User: What is the target, and where does the binder sit on it?

Expert: It is a polyhydroxyalkanoic acid system family protein from Burkholderiales. The binder, a nanobody, covers a mostly helical site where hydrophobic side chains lie among charged ones. All structures and binding changes here are computed, not measured.

User: Here is the target: MPVLHIRRSHALGLDRARELAARWTAEAEARFGMRCSPQPGEGADIVRFQRSGVQGELRVAADCFSLEARLGLVLGAFAPRIQAEIEANLDQLLAGEAGLPPATP

And the starting nanobody: EVKLVESGGGLVQPGGSLRLSCAASGSGSFLFIMGWYRQTPGKQRDLVADINIFGDTNYGDSVKGRFTISRDNTKNTVYLQMNSLKPEDTAVYYCYGRRVLSPFYWGQGTQVTVSS

Computed backbone of the complex, before any changes:
């Protein structure tokens, strides 16, 4: 059973990272039929997600996202392509969330 | 860059059938949601059907029971089987796709015309 491991550093801070994770969770439930279980913690949250054929967790920290997903047999055949697409998608999302502090006077 | 190419459109009589195909290619072409919108002149694009990588489907009300969407993940291709076609199904059909929280990627469109 293939397991995907994806990690990306970021500089969003915990509040913005939580906001992005909440949007991801809402779409995962609405469009992909997942049950998502957020478990807030000190300094990092764990969002467990599952449906038939997939289970895993997303770790949400102030400076990184870490995704682990276990794929069932059908999707497991596409594991390298799924991993590449999740990595590209996460890179795109993080670039869209990137912001610069206001310039000093 | 993702490229979506539709095929299978054409002219058909009322009550007839057509099958549309949309192949995704290029960098990032394993899109988690793929499907079809359609547009008649002067109107907004309307959802026809979509399907995710797990096979879960969503249909517009006017096509339920007549259209069937399916997906072949090995070919990055989505299919729309359109049965019992009506003149009101006449439109340009656009393939679309997206990742999670991403913008829509659109094909060029294929014309479907249902008339006697």
């Amino acid at each position: 059973m293939p397991v995907l491991h994806i990690r990306r550093s970021h500089a969003l801070g915990l509040d913005r990272a939580r906001e992005l994770a909440a949007r991801w969770t809402a779409e995962a439930e609405a469009r992909f039929g997942m049950r998502c279980s957020p478990q807030p913690g000190e300094g990092a949250d764990i969002v467990r997600f599952q449906r038939s054929g997939v289970q895993g967790e997303l770790r949400v920290a102030a400076d990184c996202f870490s995704l682990e997903a276990r794929l069932g047999l059908v999707l497991g055949a596409f594991a390298p392509r799924i991993q590449a697409e999740i990595e590209a998608n996460l890179d795109q999302l993080l670039a869209g969330e990137a912001g610069l502090p206001p310039a000093t006077p | 860059e993702v490229k979506l190419v539709e095929s299978g459109g054409g002219l058909v009589q009322p009550g007839g059938s057509l099958r549309l195909s949309c192949a995704a290619s290029g960098s990032g072409s394993f899109l988690f949601i793929m499907g079809w919108y359609r547009q008649t002149p002067g109107k907004q694009r309307d959802l026809v059907a979509d399907i995710n990588i797990f096979g879960d489907t969503n249909y517009g009300d006017s096509v339920k029971g007549r259209f069937t969407i399916s997906r072949d993940n090995t070919k990055n291709t989505v299919y729309l089987q359109m049965n019992s076609l009506k003149p009101e199904d006449t439109a340009v059909y656009y393939c679309y796709g997206r990742r999670v929280l991403s913008p829509f990627y659109w094909g060029q469109g294929t014309q479907v015309t249902v008339s006697s």

How do they meet?

Expert: Numbering runs sequentially along each chain, with no antibody scheme. CDR1 lies against the target's Phe32, Phe78 and Ile82, CDR2 reaches its Arg31, Arg51 and Leu75, and CDR3 meets its Trp24, Glu27 and Asn89. Every mutation is in the binder, and each round builds on the best design so far.

User: Estimate whether phenylalanine in place of Leu101 improves, impairs or maintains binding.

Expert: Likely maintains, so leucine stays. This CDR3 leucine rests against the target's Arg23, Trp24, Glu27 and Leu93. The ring keeps Trp24 and Leu93 but shifts toward Asn89 and Leu90, apparently an even trade.

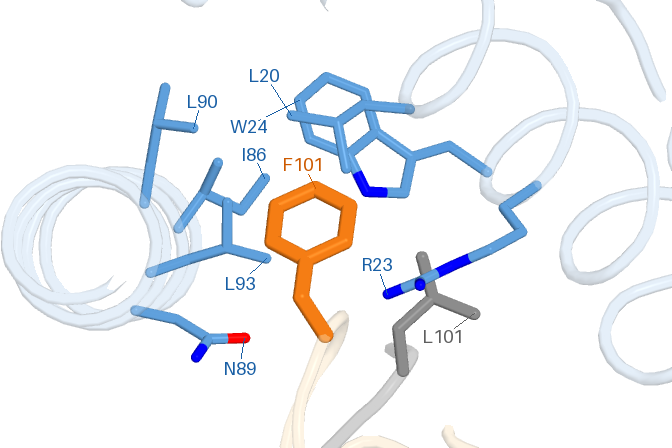
Phenylalanine in place of Leu101 near the target's Trp24 and Leu93, with the old side chain gray, the new one orange and target residues blue. Dashes in these pictures mark polar contacts in a single prediction; only those that persist from model to model count as bonds in the text.

User: What does phenylalanine in place of Pro103 do to binding?

Expert: Nothing, by prediction. Both side chains only graze the target's Gln92, so this edge of CDR3 seems to offer a ring little to hold. Proline stays.

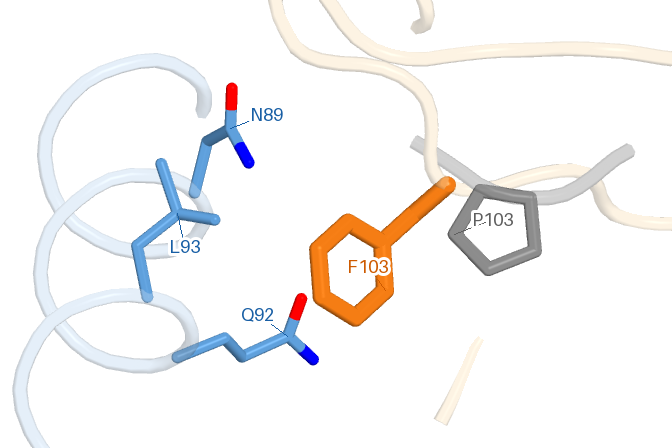
Phenylalanine in place of Pro103, with the target's Asn89, Gln92 and Leu93.

User: I might order the variant with lysine in place of Leu31. Does it bind better or worse?

Expert: Better, as predicted, and it becomes the best design so far. The CDR1 leucine has no lasting contact, whereas lysine lies along the target's Glu85 and forms a salt bridge with it. The binder's Arg99 also gains a hydrogen bond to the target's Gln92. Leucine may simply be a poor match for this polar spot.

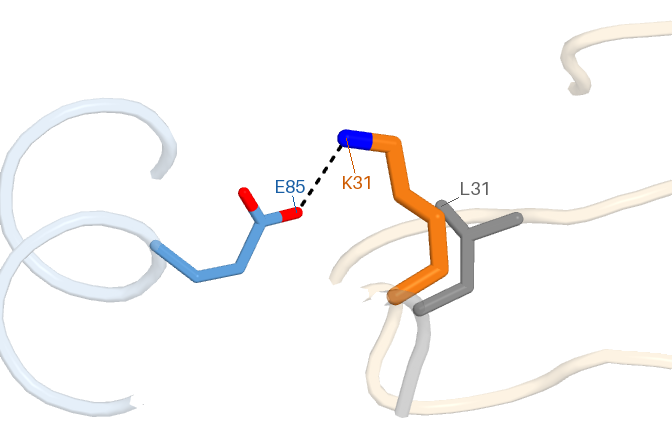
Lysine in place of Leu31, with the target's Glu85.

User: What is your estimate for alanine in place of Leu101?

Expert: It likely impairs binding and is dropped. The backbone hydrogen bond to the target's Glu27 survives, but the packing against Arg23, Trp24, Glu27 and Leu93 disappears. A methyl group is probably too small to cover that surface.

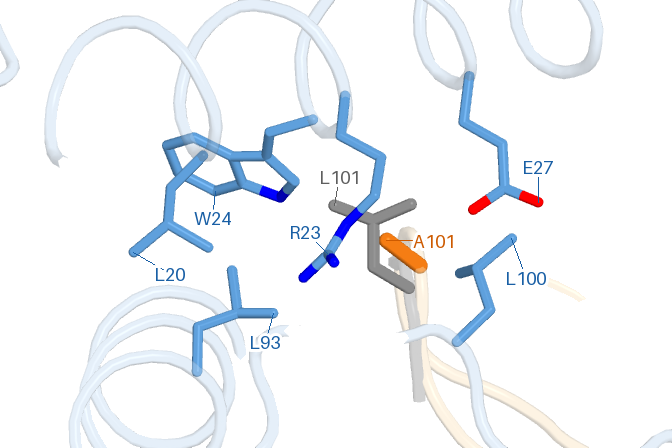
Alanine in place of Leu101, with the target's Arg23, Trp24, Glu27 and Leu93.

User: Sum up the effect of glutamate in place of Phe54.

Expert: A steep predicted decline, with no reliable pose. This CDR2 ring nestles among the target's Phe32, Met34, Arg51, Val54 and Leu75. Putting a charge in such a greasy pocket is probably costly, even with an arginine nearby.

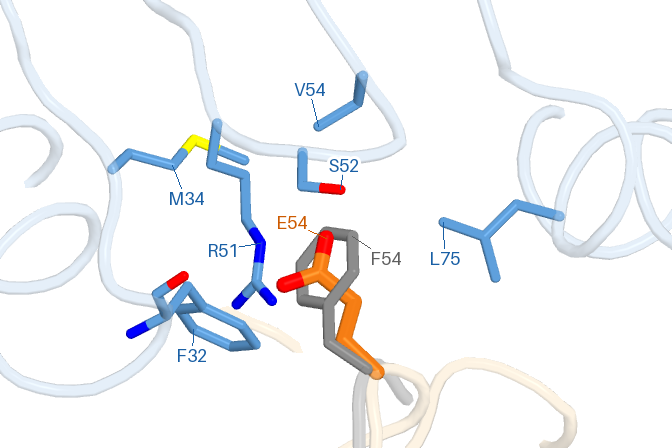
Glutamate in place of Phe54, overlaid on the earlier pose near the target's Met34, Arg51 and Leu75.

User: Would tyrosine in place of Phe54 be a better or worse order?

Expert: Far worse; modelled binding drops, and the placement is again uncertain. Tyrosine adds only a hydroxyl, which suggests the pocket has no room or no partner for it. Phenylalanine stays.

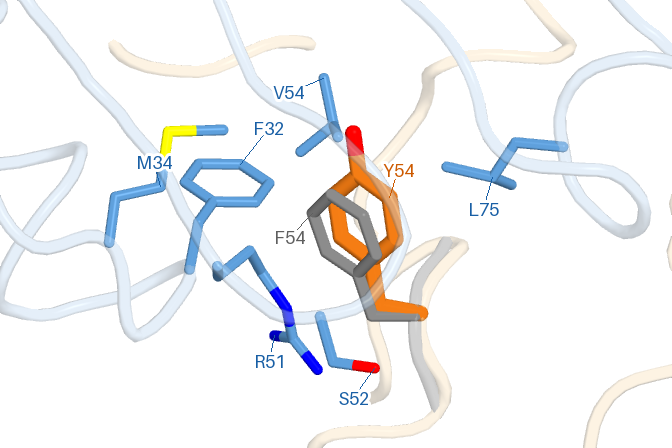
Tyrosine in place of Phe54, overlaid on the earlier pose near the target's Phe32, Val54 and Leu75.

User: Estimate the joint effect of phenylalanine in place of Gly28, asparagine in place of Arg98 and serine in place of Leu101.

Expert: They likely impair binding, and none is kept. In CDR1, Phe28 finds the target's Ala84 and Ala88. In CDR3, Asn98 gives up the salt bridge to the target's Glu27, while Ser101 hydrogen-bonds to that glutamate but leaves Arg23 and Trp24. The lost packing echoes the alanine variant, though no single mutation can be blamed.

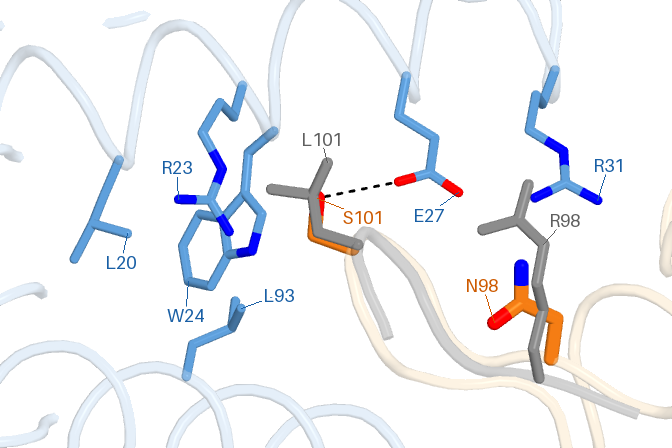
Serine in place of Leu101 and asparagine in place of Arg98, with the target's Trp24, Glu27 and Arg31.

User: In brief, what change comes from leucine in place of Ser102?

Expert: Essentially none is predicted, so serine stays. Serine only brushes the target's Gln92, while leucine settles against Gln92 and Leu93. The binder's neighboring Arg99 and Val100 lose some packing, which may cancel the gain.

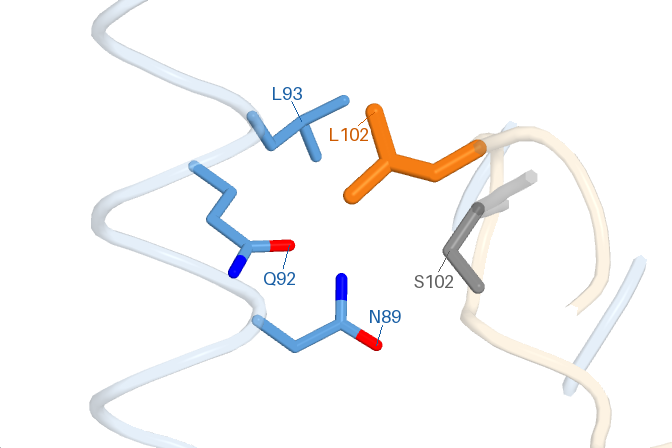
Leucine in place of Ser102, with the target's Gln92 and Leu93.

User: Should I order arginine in place of Val100?

Expert: It is expected to bind far worse, and no dependable pose emerges. This CDR3 valine tucks against the target's Trp24, Glu27 and Phe32, with its backbone bonded to Asn89. A long, charged side chain probably cannot fit there.

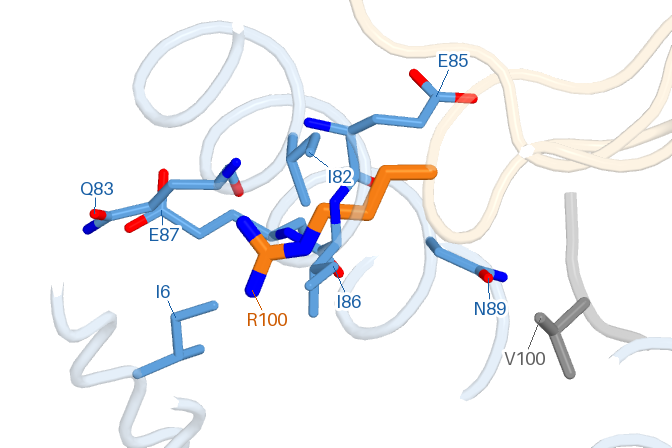
Arginine in place of Val100, overlaid on the earlier pose near the target's Glu85, Ile86 and Asn89.

User: Does tryptophan in place of Phe30 improve, impair or maintain binding?

Expert: Likely impairs, so it is set aside. The larger CDR1 ring keeps the target's Arg81 and Ile82 and adds Phe78, but the binder's Lys31 stops packing against the target's Glu85. The bulk may nudge the loop, though the contacts don't clearly explain the drop.

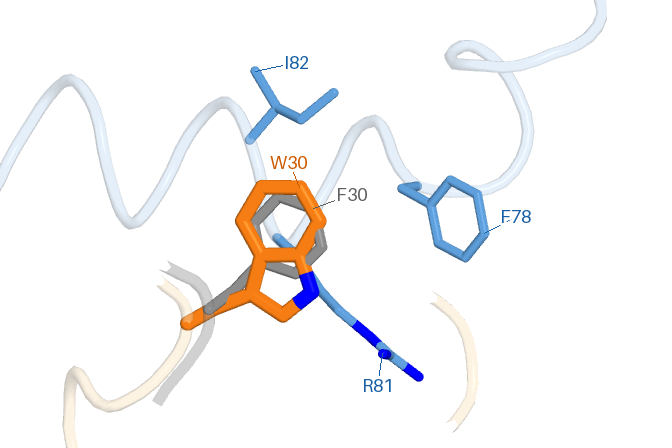
Tryptophan in place of Phe30, with the target's Phe78, Arg81 and Ile82.

User: Give a short verdict on lysine in place of Arg98, tyrosine in place of Arg99 and threonine in place of Val100.

Expert: A predicted decline, and none is carried forward. Lys98 preserves the salt bridge to the target's Glu27. Tyr99 loses arginine's bonds to the target's Glu85 and Gln92, and Thr100 loses the backbone bond to its Asn89. CDR3 seems to loosen, but the mutations can't be judged separately.

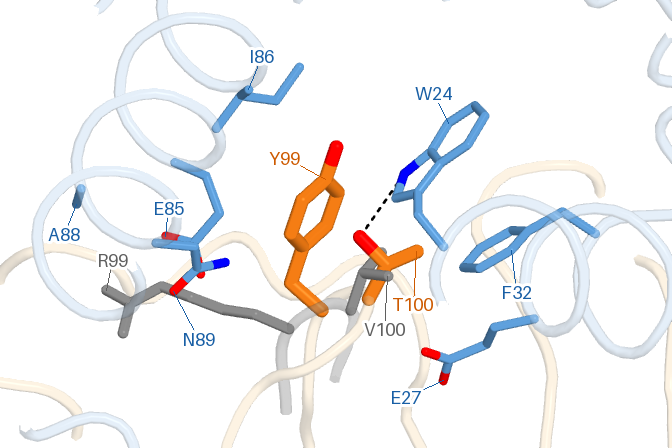
Threonine in place of Val100 and tyrosine in place of Arg99, with the target's Trp24, Glu85 and Asn89.

User: Is a variant with histidine in place of Phe54 a better or worse one to order?

Expert: Much worse by prediction, with no trustworthy pose. Histidine is flat and aromatic, but smaller and more polar. Like glutamate and tyrosine, it brings polar atoms to a pocket that appears to want plain hydrocarbon.

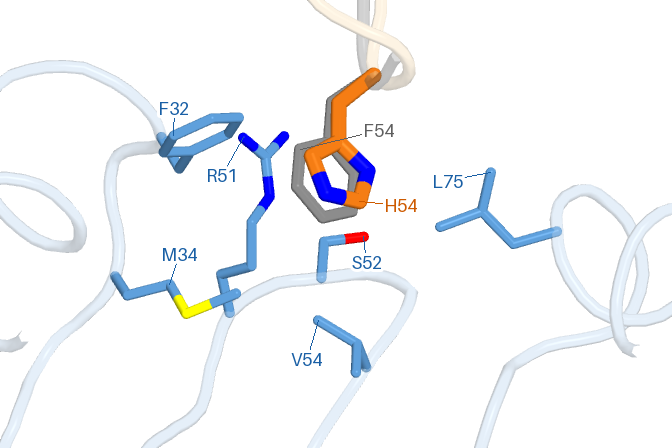
Histidine in place of Phe54, overlaid on the earlier pose near the target's Phe32, Met34 and Leu75.

User: How do you expect phenylalanine in place of Asp50 to affect binding?

Expert: It likely impairs it severely, leaving the pose unresolved. This CDR2 aspartate forms a salt bridge with the target's Arg31. Phenylalanine removes the countercharge and adds bulk, and either could be the cause. Aspartate stays.

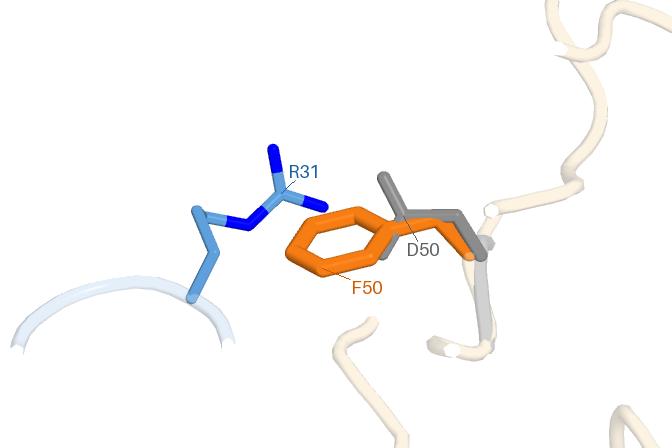
Phenylalanine in place of Asp50, overlaid on the earlier pose near the target's Arg31.

User: Briefly, what follows from tyrosine in place of Phe32, tryptophan in place of Phe54 and glutamine in place of Arg99?

Expert: A large predicted decline, without a credible pose, so all are discarded. The binder's Phe32 normally touches the target's own Phe32, Glu85 and Ile86, and Arg99 pairs with that Glu85. Given the earlier rounds, the mutation at 54 is a suspect, but it isn't isolated here.

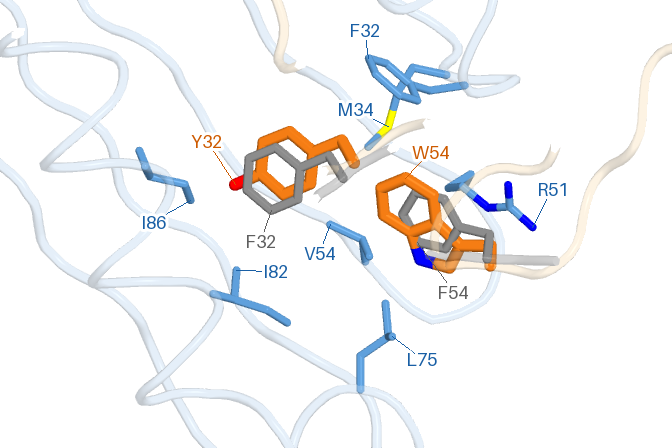
Tryptophan in place of Phe54 and tyrosine in place of Phe32, with the target's Phe32, Met34 and Ile86.

User: If I order tyrosine in place of Val100, is binding better or worse?

Expert: Far worse, as modelled. Tyrosine keeps valine's contacts and even hydrogen-bonds to the target's backbone at Trp24 and Ala28, so the contacts don't account for it. Taken with arginine, the result suggests a space suited to something compact. Valine stays.

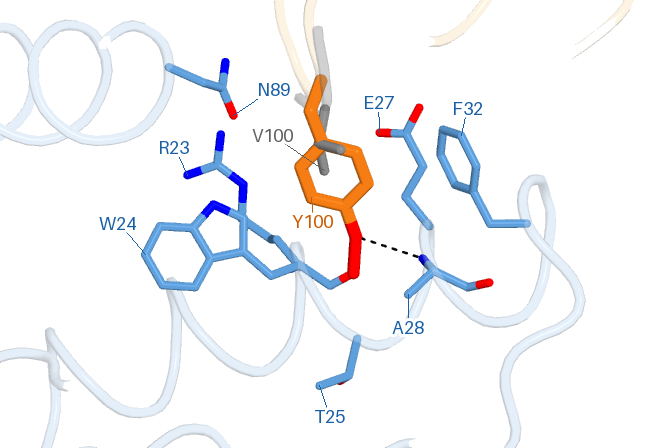
Tyrosine in place of Val100, with the target's Trp24, Ala28 and Phe32.

User: Estimate the effect of arginine in place of Asn58.

Expert: It likely improves binding, making this the best design so far. The CDR2 asparagine has no persistent contact, and arginine merely comes near the target's Arg31, a like charge that would ordinarily repel it. The contacts leave this gain unexplained.

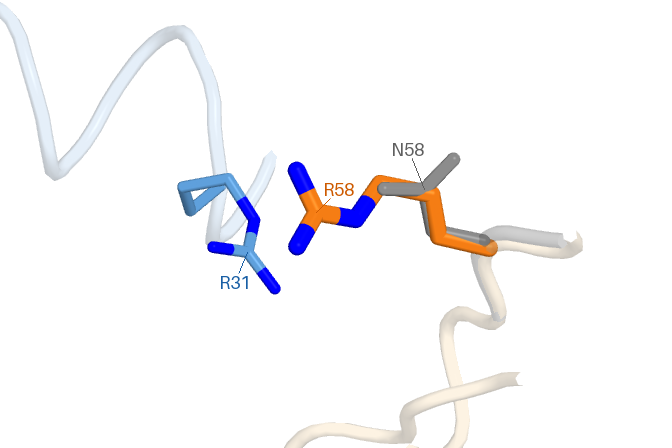
Arginine in place of Asn58, with the target's Arg31.

User: What about leucine in place of Phe32, tryptophan in place of Arg98 and leucine in place of Ser102?

Expert: Improvement, by prediction, and all are carried forward. Leu32 keeps the target's Phe32 and Glu85 but releases Ile86. Trp98 trades a salt bridge for packing on the target's Glu27 and Phe32, and removes a positive charge beside its Arg31. Leu102 covers the target's Gln92 and Leu93.

Elsewhere, the binder's Ile53 reaches the target's Ile82 and its Tyr96 hydrogen-bonds to the target's Arg31, while its Arg99 parts from the target's Glu85. Leu102 alone was neutral earlier, which points toward the other mutations or the combination.

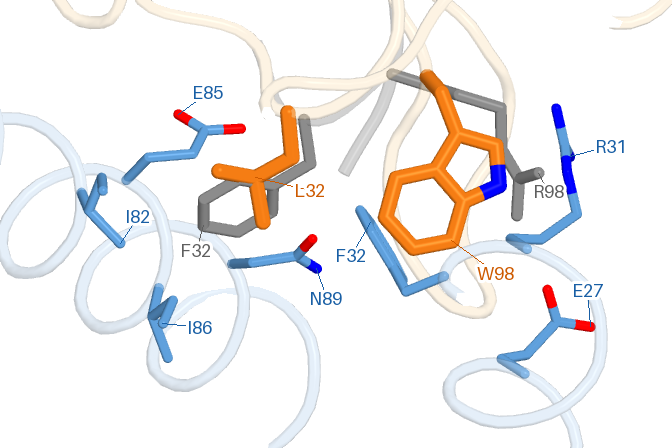
Leucine in place of Phe32 and tryptophan in place of Arg98, with the target's Glu27, Arg31 and Phe32.

User: Would you order leucine in place of Lys31, phenylalanine in place of Leu32 and arginine in place of Trp98?

Expert: No, predicted binding is far worse. These reversions restore the salt bridges from the binder's Arg98 and Arg99 to the target's Glu27 and Glu85. However, position 31 loses its contact, Trp98's packing goes, and the binder's Ile53 and Tyr96 let go. Those losses seem to outweigh the recovered charge pairs, so Lys31, Leu32 and Trp98 remain.

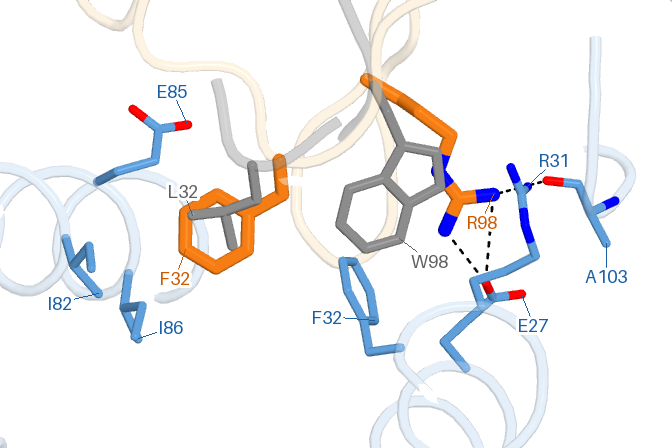
Phenylalanine in place of Leu32 and arginine in place of Trp98, with the target's Glu27, Phe32 and Ile86.

User: Does proline in place of Lys31 improve, impair or maintain binding?

Expert: Likely maintains, and lysine stays. Proline loses the salt bridge and hardly reaches the target's Glu85, but the backbone of the binder's Phe30 now hydrogen-bonds to that glutamate. The lysine's charge therefore looks dispensable here, perhaps because the loop can engage Glu85 another way.

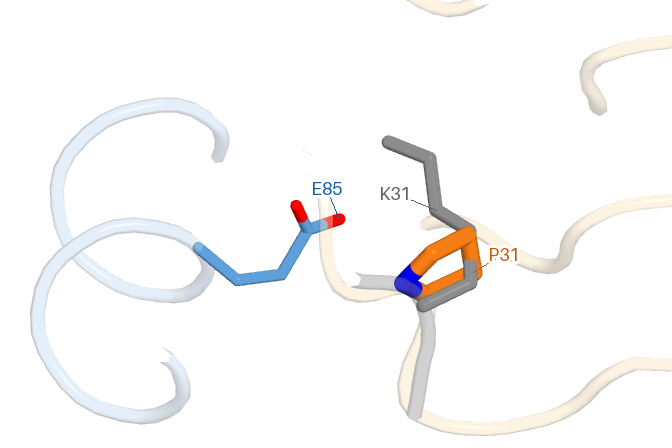
Proline in place of Lys31, with the target's Glu85.

User: Which design is best overall?

Expert: The one carrying Lys31, Leu32, Arg58, Trp98 and Leu102. It is predicted to bind far better than the start, with a confidently modelled interface.

Its sequence is: EVKLVESGGGLVQPGGSLRLSCAASGSGSFKLIMGWYRQTPGKQRDLVADINIFGDTRYGDSVKGRFTISRDNTKNTVYLQMNSLKPEDTAVYYCYGWRVLLPFYWGQGTQVTVSS

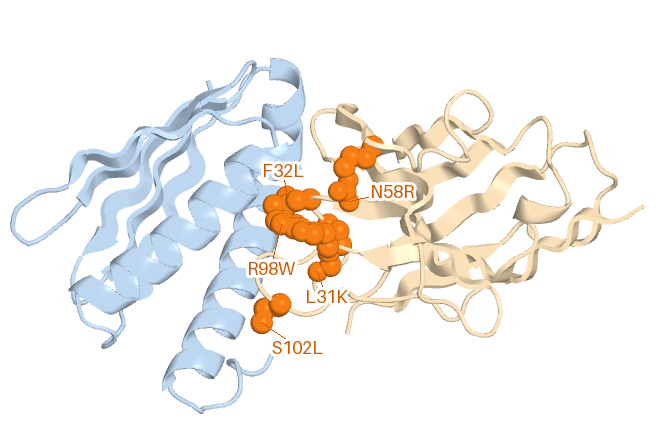
The final complex, with the target pale blue, the binder pale orange and side chains that differ from the start as orange spheres.

User: What does this target want from a binder?

Expert: The predictions favor well-fitted hydrophobic side chains at the core. That means phenylalanine at binder position 54 for the target's Met34 and Leu75 pocket, phenylalanine at 30 against its Ile82, compact valine at 100 beside its Trp24, and leucine or phenylalanine at 101 over its Trp24 and Leu93. Leu32 and Trp98 are favored around the target's Phe32, though only as part of a combination.

Among polar positions, they favor aspartate at 50 facing the target's Arg31, lysine or proline at 31 near its Glu85, and, for unclear reasons, arginine at 58. They disfavor polar groups at 54, bulky side chains at 100, small ones at 101, tryptophan at 30 and phenylalanine at 50. Extra contacts or salt bridges alone do not guarantee better predicted binding.